Side-chain swaps in a minibinder against a Nocardia TetR/AcrR family transcriptional regulator

Target sequence: MTEASSTMQSAAGTRLNRRGRETRQRLLDIAIECLAQGSGEPLSANRIAKEAGVSWGTLKHQFGDIDGLWAAVLIELTDRSGANNPEIWPQVSGSIRDRVWEMVDAMWTILGSPEGQAVETLRAGLPNGQTERLEVFPLTAAAMTEYEDAWLRAFEYFLADLPLDADKVHRVQALIPMAMRGINNERRLSSTADLAAARHCLVDSIAVYLH

Starting binder, 94 residues: MKELEEILEILSKIKTLEQFKNGLKQIVRVVLKVEDEETKRKMLKLMGIAYKKYLKISEDSDDPDEADEKIRKLPKELAPEFKKIVEAWKKKNS

In silico complex, binder last:
Amino acid sequence: MTEASSTMQSAAGTRLNRRGRETRQRLLDIAIECLAQGSGEPLSANRIAKEAGVSWGTLKHQFGDIDGLWAAVLIELTDRSGANNPEIWPQVSGSIRDRVWEMVDAMWTILGSPEGQAVETLRAGLPNGQTERLEVFPLTAAAMTEYEDAWLRAFEYFLADLPLDADKVHRVQALIPMAMRGINNERRLSSTADLAAARHCLVDSIAVYLH
Amino acid sequence: MKELEEILEILSKIKTLEQFKNGLKQIVRVVLKVEDEETKRKMLKLMGIAYKKYLKISEDSDDPDEADEKIRKLPKELAPEFKKIVEAWKKKNS
Repeated sequence: MTEASSTMQSAAGTRLNRRGRETRQRLLDIAIECLAQGSGEPLSANRIAKEAGVSWGTLKHQFGDIDGLWAAVLIELTDRSGANNPEIWPQVSGSIRDRVWEMVDAMWTILGSPEGQAVETLRAGLPNGQTERLEVFPLTAAAMTEYEDAWLRAFEYFLADLPLDADKVHRVQALIPMAMRGINNERRLSSTADLAAARHCLVDSIAVYLH
Repeated sequence: MKELEEILEILSKIKTLEQFKNGLKQIVRVVLKVEDEETKRKMLKLMGIAYKKYLKISEDSDDPDEADEKIRKLPKELAPEFKKIVEAWKKKNS
């Protein structure tokens, strides 16, 4: 085993790692696209592998198991959301109502995006019970908690300079995502509900609550 | 809190990239036993952050020994964070 053999192994290792990283990113992109299409049925590892043109063995090599895959998808989606980068969420000037409007509008925009839809599809595919979710999908549950927390931190940015009651702010930060997911669900169902009126009512009510 | 002792024990045994991933899964399952919902949520958040770091090391490292060396730093970073979460819980519930 000479210097030439060692050089070939190093070069081959570097190429495999680069190709592996390219394959991992392609699988993530395809998984996100599949989730964003919103079939109403749980996304399976077999469907992702089929869409990517790879075997389950290739997908398992990249992510370990379905828990690892879904967790990696959530990490990627959290990064794409920009919630971890407060600099892309400029502090909104104006009244409490203006700031609450911007918070609600930001959530509305994300929920309407492919990335937001992908998160909601994935959430719907998880076990309903917290105990079963943590037992079967431990890494996914942890990644989902971080995704949710990143949004709470982003919302703090909108109100940070106002002398508001901290307990009320925490309640509002919890309420907005819950309410907006409900309103978004009506959008997906092609409901006859007046979604614009619902969003305005939510904003007006929260603005009064924070005063 | 018994859960803290279990978590620290799991962290203390991690030497490799694969052991770290499996250790994270075990830690999350210990977190399931935590009764205080705020404490549980903080610990789950920390595990999500930890998994992100694992993925970055796994993606960036060409040499398994280098990856294992980088991963060994994470238990040392995580242990104090778990201790801080439990201390906050103790103050709240004292």

The site on this regulator is mostly helical, and the binder meets it mainly with helices 2 and 3. On helix 2, Leu24, Val28 and Leu32 lie against a nonpolar patch that includes target Leu134, Pro138 and Leu139, while binder Lys25 pairs with target Asp65. Helix 3 runs from target Asp149, past Asp79, Ile75 and Ala72, to Arg21 and Arg24. All structures and outcomes here are expectations from a computational model rather than measurements, and real binding may differ.

1. With K25I+K45E+E59Y, the binder is predicted to hold the target far more loosely. At the start, binder Lys25 and Lys45 form salt bridges with target Asp65 and Asp149, and binder Glu59 rests on target Arg21. Each swap removes or reverses a complementary charge, which may be why the variant has no reliable placement. The starting design stays.

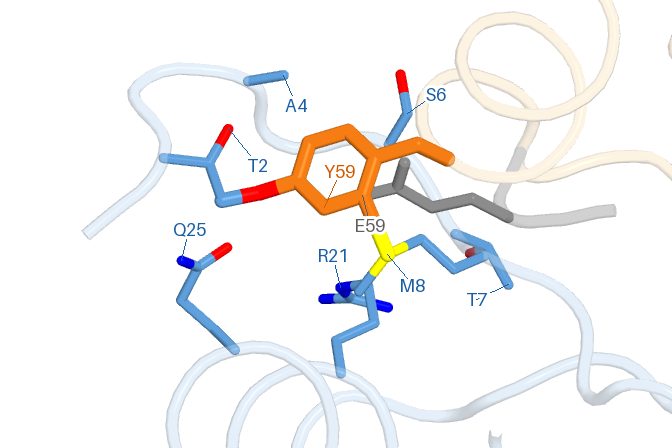
E59Y near target Arg21 and Gln25, with the old side chain gray, the new one orange and target residues blue. Throughout, dashed lines are the polar contacts of just the one model drawn; the text follows the consensus of the predictions, so the two can differ.

2. For L32F, predicted affinity goes up. Binder Leu32 touches target Thr131, Leu134 and Glu135, whereas the ring keeps Leu134 and reaches Ala141 and Ala142. Binder Lys25, Val28 and Arg29 also gain contacts, although Lys45 loses its salt bridge to target Asp149. The benefit may come from helix 2 settling differently on the nonpolar patch, more than from bulk itself. This becomes the best design so far.

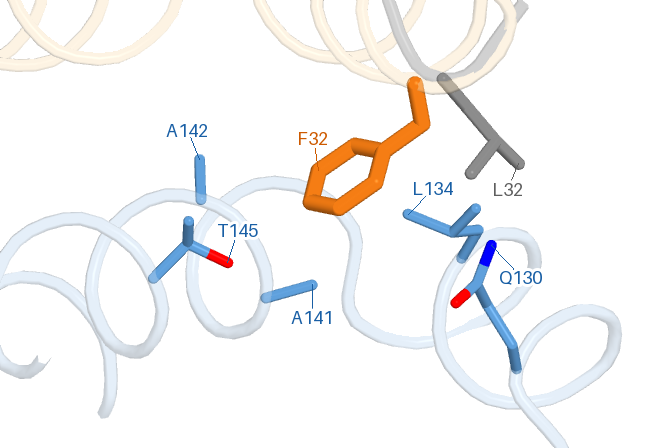
L32F among target Leu134, Ala141 and Ala142, with the old binder laid onto the new pose.

3. The bottom line on F32D+K52Q+E59R is much poorer predicted binding. No dependable pose emerges, so we reason from the old contacts. F32D brings a charge to the nonpolar patch, K52Q gives up a salt bridge to target Asp79, and E59R sets a positive charge beside target Arg21 and Arg24. Any of these could hurt, and none is kept.

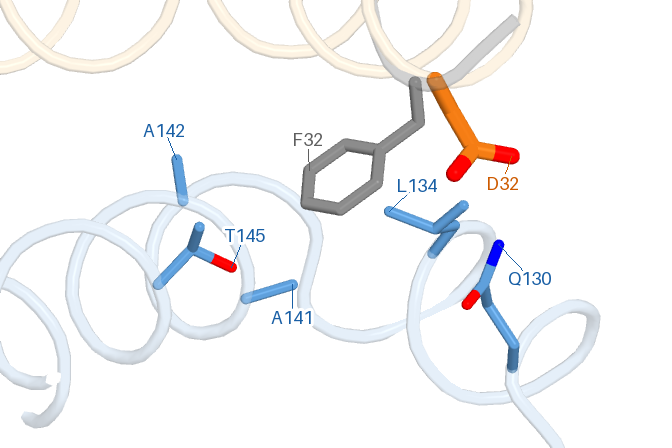
F32D near target Leu134, Ala141 and Ala142, overlaid on the earlier pose.

4. R29L+L55F+K56R probably impairs binding severely, according to the model. Binder Arg29 hydrogen-bonds to the backbone of target Leu134 and Glu135, which a leucine side chain cannot do. Binder Leu55 meets target Arg24 through its own backbone, and binder Lys56 has no steady partner. Losing Arg29 is a plausible cause, but the variant cannot be placed with confidence. It is dropped.

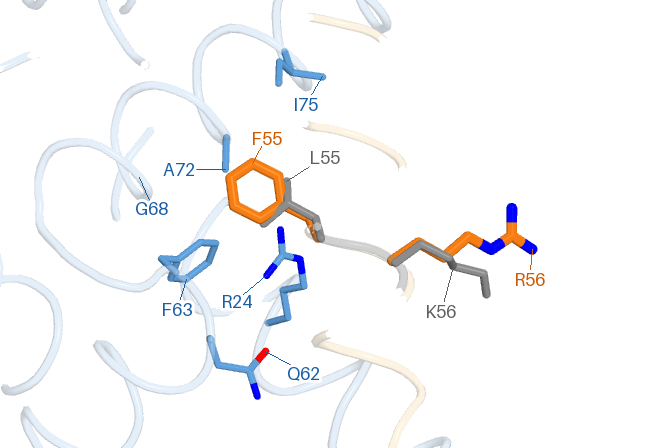
L55F and K56R, with target Arg24, Phe63, Ala72 and Ile75.

5. As for F32I+L44Q+E59D, the binder is expected to bind much more loosely, and its position is uncertain. The swaps remove the Phe32 ring, put a polar amide where binder Leu44 lies against target Ala142 and Thr145, and shorten the acid facing target Arg21 and Arg24. Packing may suffer in several places at once. The L32F design stands.

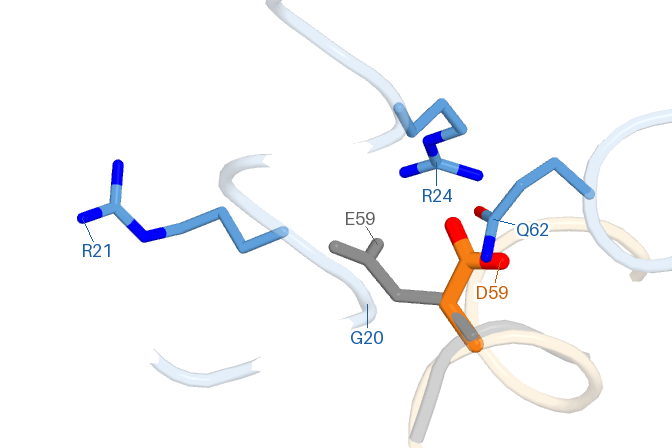
E59D beside target Arg21 and Arg24, overlaid on the earlier pose.

6. With F32L+L44S+L55Y, predicted affinity drops steeply. F32L undoes step 2, yet leucine gives a defined pose in the starting design, and this variant has none. That suggests further harm from the small, polar binder Ser44 opposite target Ala142 and Thr145, from the bulky binder Tyr55, or from both. Nothing carries forward.

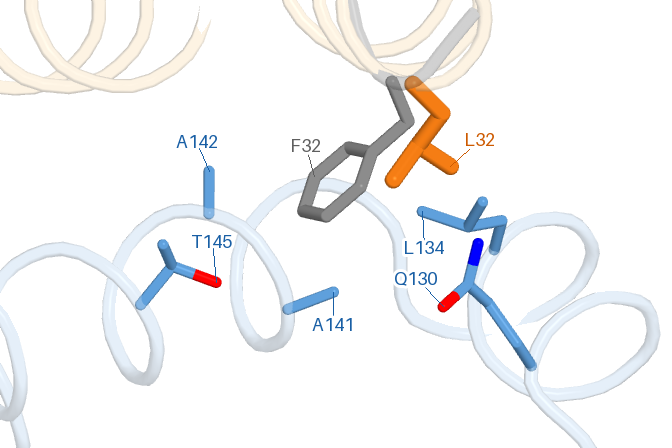
F32L near target Leu134, Ala141 and Ala142, overlaid on the earlier pose.

7. The upshot of K25R+F32L+E59V is far poorer modelled binding, with no trustworthy pose. Binder Lys25 bridges target Asp65 and Asp67 while lying against Pro138 and Leu139, and arginine's broader tip may fit less well. However, the Phe32 ring and the acid facing target Arg21 go too, so K25R cannot be judged alone. The variant is set aside.

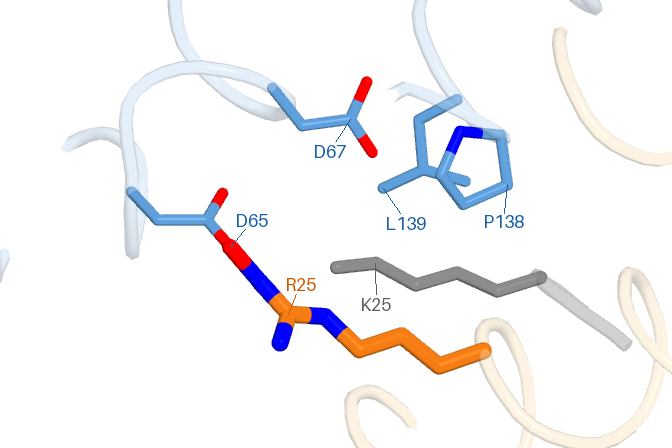
K25R among target Asp65, Asp67, Pro138 and Leu139.

8. R29K+F32I+R41N is likely, on the prediction, to weaken binding greatly. Binder Lys29 only grazes target Glu135 and Pro138, without arginine's hydrogen bonds to the backbone. Binder Ile32 holds target Leu134 and Glu135 but misses the two alanines, and binder Asn41 loses the salt bridge to target Asp149. The pose shifts, and although binder Lys45 picks up that aspartate, this apparently does not compensate. The swaps are discarded.

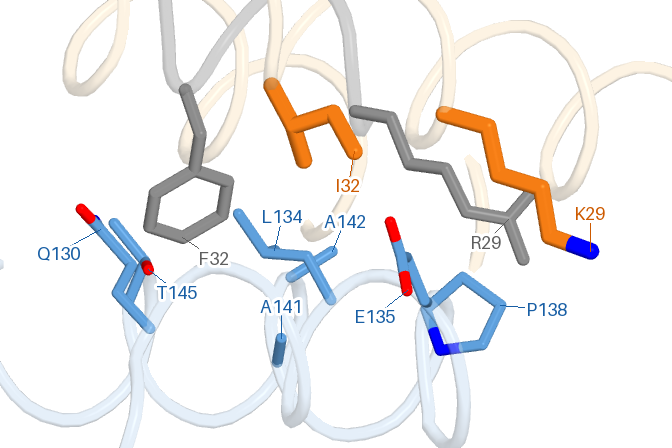
F32I and R29K, with target Leu134, Glu135 and Pro138.

9. Carrying L44M+K45Y+E59V, the binder is predicted to attach far more loosely. Methionine keeps position 44 nonpolar but changes its shape, tyrosine replaces a lysine resting on target Glu146, and valine removes the acid near target Arg21. Valine also suits helices poorly. Without a credible pose these causes cannot be separated, and the best design so far is unchanged.

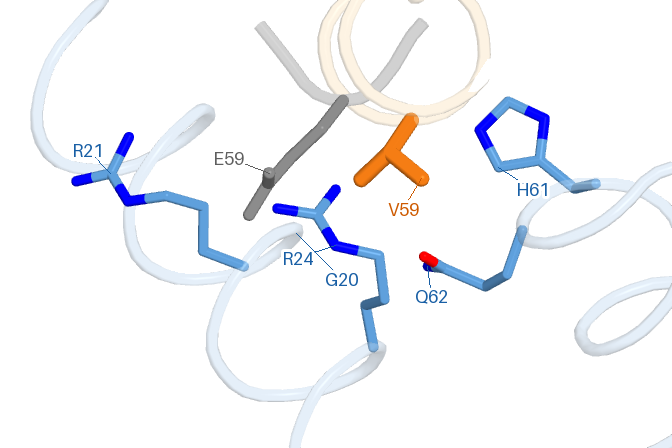
E59V near target Arg21, Arg24 and Gln62.

10. For R29T+F32M+L55F, computed affinity falls sharply, and the binder finds no clear placement. Threonine is probably too short to reach the backbone of target Leu134 and Glu135 as binder Arg29 does. Meanwhile, position 32 trades a rigid ring for a flexible chain, and position 55 gains bulk. Step 4 also combines L55F with the loss of Arg29, so those two effects remain entangled. None is retained.

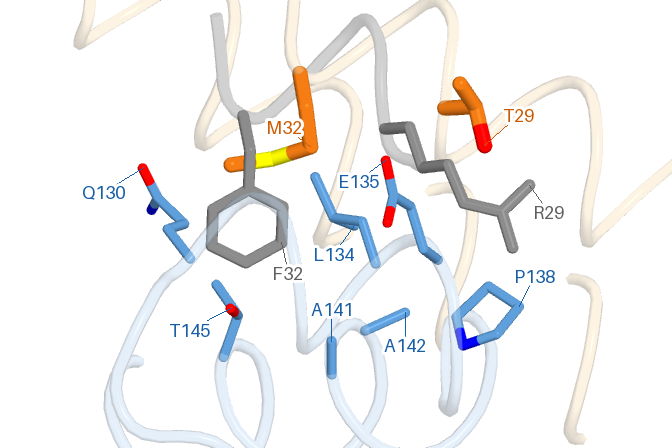
F32M and R29T, with target Leu134, Glu135 and Ala142.

11. The bottom line on I27M+K45S+S58M is improved predicted binding. Binder Lys45 sits close to the like charge of target Arg153. Serine removes that pairing, hydrogen-bonds to target Glu146 and rests against Asp149. Binder Met27 has no steady target contact, and Met58 only brushes target Arg24 and Gln62. Elsewhere, binder Lys21 and Leu24 gain contact with target Leu139. K45S offers the clearest chemical explanation, but it is not isolated. All three swaps join Phe32 in the best design so far.

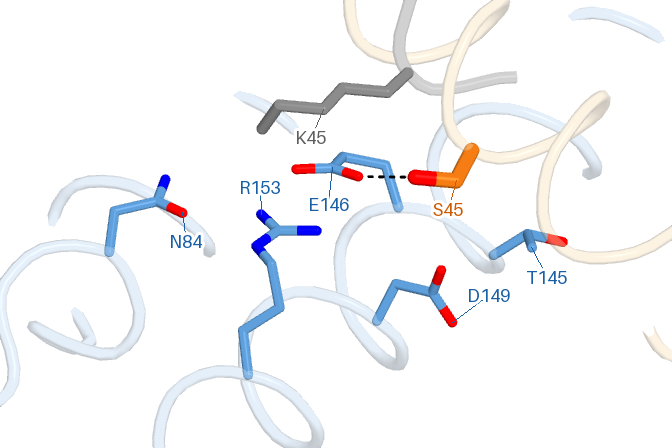
K45S among target Glu146, Asp149 and Arg153.

12. M47A probably impairs binding, the model indicates. Both methionine and alanine barely reach target Ala142, so the contacts do not explain the loss. The methionine might support the binder's own helix packing, though that is conjecture. The step 11 design stays.

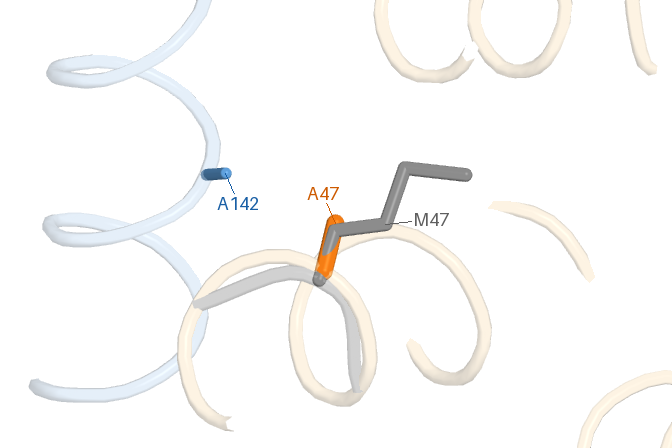
M47A beside target Ala142.

13. As for S45R+K52R+E59Y, much looser binding is predicted. Binder Arg45 gains a salt bridge to target Asp149 but restores a positive charge beside target Arg153. Binder Arg52 bridges both Asp79 and Glu146 on the target, while binder Tyr59 leaves target Arg21 for Arg24 and the backbone of Gln62. Added salt bridges need not help: repulsion, or the loss of binder Glu59, may outweigh them. The variant is dropped.

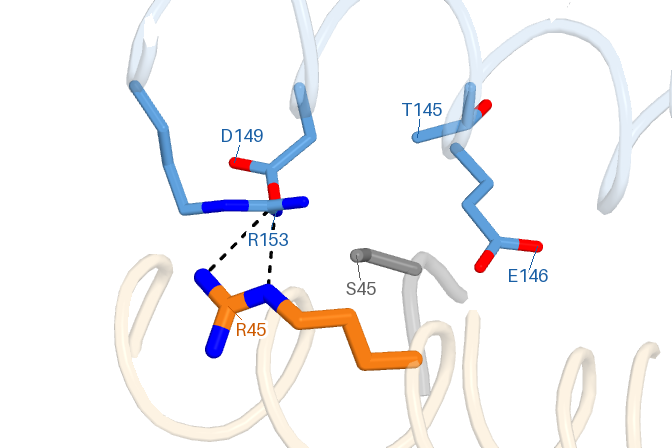
S45R among target Glu146, Asp149 and Arg153.

14. With K40Q+I49N+K52Y, expected affinity goes far down. Binder Tyr52 still touches target Ile75 but cannot replace lysine's salt bridge to Asp79. Binder Asn49 loses most of isoleucine's contact with target Glu146, and binder position 40 has no steady partner before or after. The lost bridge and packing are the likeliest costs, and the swaps are not kept.

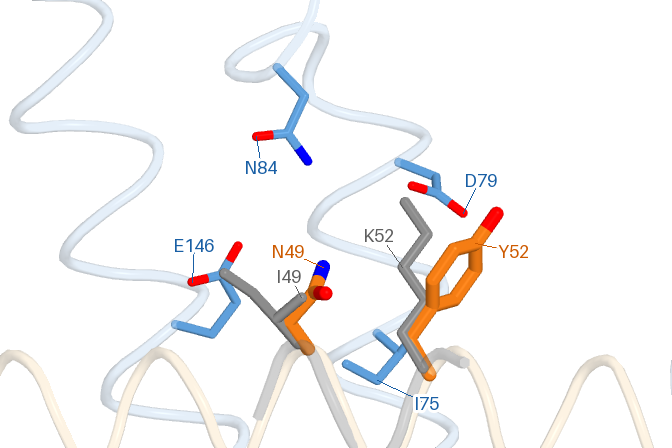
K52Y and I49N, with target Ile75, Asp79 and Glu146.

15. The net result of V28P+L55M+E59H is much poorer computed binding. Binder Pro28 still meets target Pro138, but proline may distort helix 2, and binder Lys21 and Arg29 on that helix each lose a contact. Binder Met55 moves from target Ala72 to Phe63, while binder His59 stays on target Arg21 without a negative charge. The step 11 design remains.

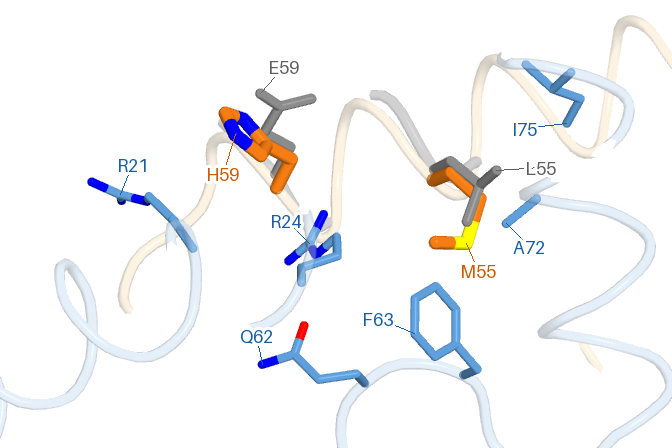
L55M and E59H, with target Arg21, Phe63 and Ala72.

16. R29L+L44P+I49F probably harms binding severely, going by the prediction. R29L removes the side chain that bonds to the target backbone, L44P puts a helix breaker where leucine meets target Thr145, and I49F enlarges the side chain against target Glu146. A disrupted helix 3 is plausible, but there is no reliable pose to inspect. Nothing is adopted.

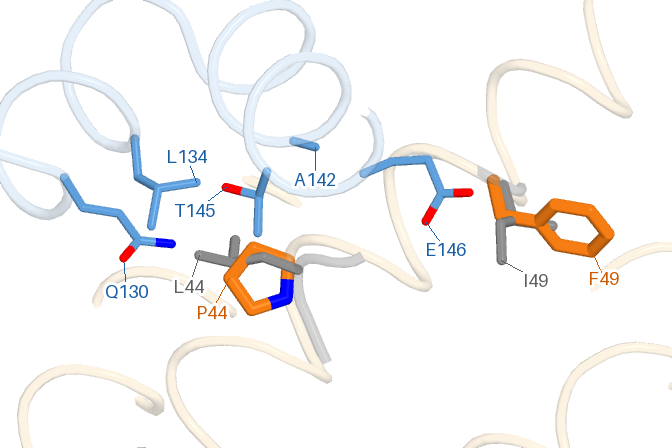
L44P and I49F, with target Ala142, Thr145 and Glu146.

17. With Y51L, the binder is predicted to grip the target far more loosely. Binder Tyr51 hydrogen-bonds to the backbone of target Gly68 and lies against Ala71 and Leu139, whereas leucine reaches only Ile75. Binder Lys21 and Leu24 also lose target Leu139. This single swap suggests that tyrosine's reach and hydroxyl tie two parts of the site together. Tyr51 is retained.

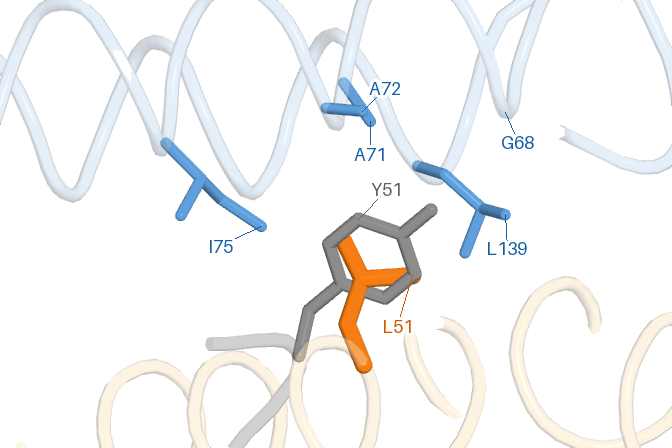
Y51L among target Gly68, Ala71, Ile75 and Leu139.

18. For K21P+F32A+M47A, predicted affinity rises. Binder Pro21 only skims target Leu139, binder Ala32 keeps target Leu134 but releases Gln130, and binder Ala47 still hardly meets target Ala142. The gains appear elsewhere: binder Arg29 trades a backbone hydrogen bond for a salt bridge with target Glu135, and binder Lys40 hydrogen-bonds to target Gln130. Removing the ring may give these side chains room. Since M47A alone is unfavorable, the benefit presumably comes from the other swaps or the combination. All three are kept.

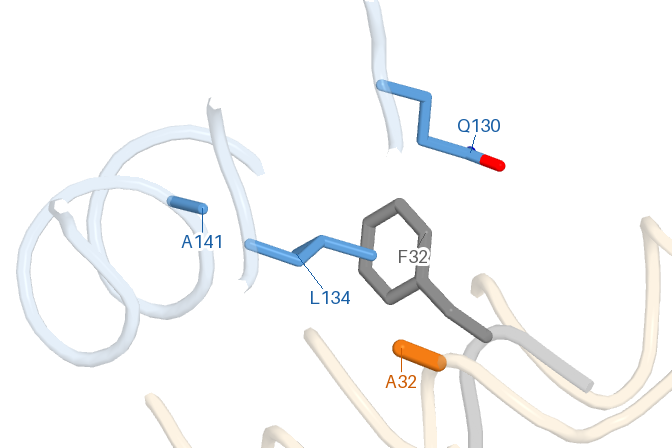
F32A near target Gln130, Leu134 and Ala141.

The best design overall is that of step 18, which differs from the start by K21P+I27M+L32A+K45S+M47A+S58M. It is predicted to bind far better than the start, and its interface is modelled with confidence.

Final sequence: MKELEEILEILSKIKTLEQFPNGLKQMVRVVAKVEDEETKRKMLSLAGIAYKKYLKIMEDSDDPDEADEKIRKLPKELAPEFKKIVEAWKKKNS

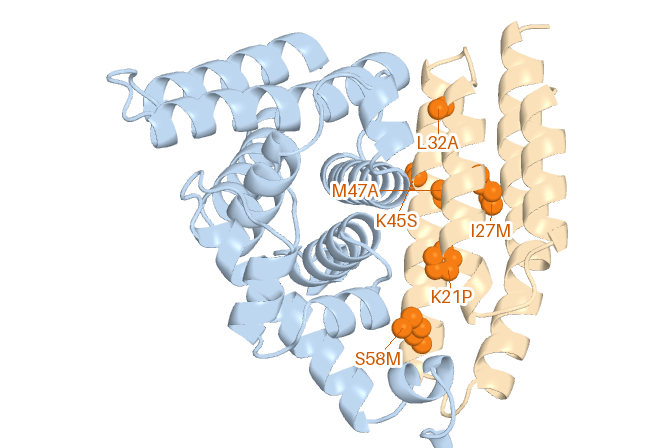
The whole final complex, with the target pale blue, the binder pale orange and side chains that differ from the start as orange spheres.

What does this target want from a binder? The predictions favor tyrosine at binder position 51, bonding to the backbone of target Gly68 and spanning Ala71, Ala72 and Leu139. Around it they favor aliphatic side chains: binder Leu24, Val28 and Leu44 over target Leu139, Pro138 and Leu134, and binder Leu55 on target Ala72 and Ile75. Binder position 32 appears to want a nonpolar contact with target Leu134, with no simple size rule, since phenylalanine beats leucine on its own and alanine does well in combination.

Among polar contacts, the favored design pairs binder Lys25, Arg29, Arg41, Lys52 and Glu59 with target Asp65, Glu135, Asp149, Asp79 and Arg24, respectively. A small, neutral serine at binder position 45 bonds to target Glu146 and Asp149 without repelling Arg153. The predictions discourage giving up Tyr51, removing those charges, placing an acid at 32 or a polar side chain at 44, and putting proline at 28 or 44, although it is accepted at 21. Apart from the tyrosine, these cautions rest on combined swaps and are less certain for any one position.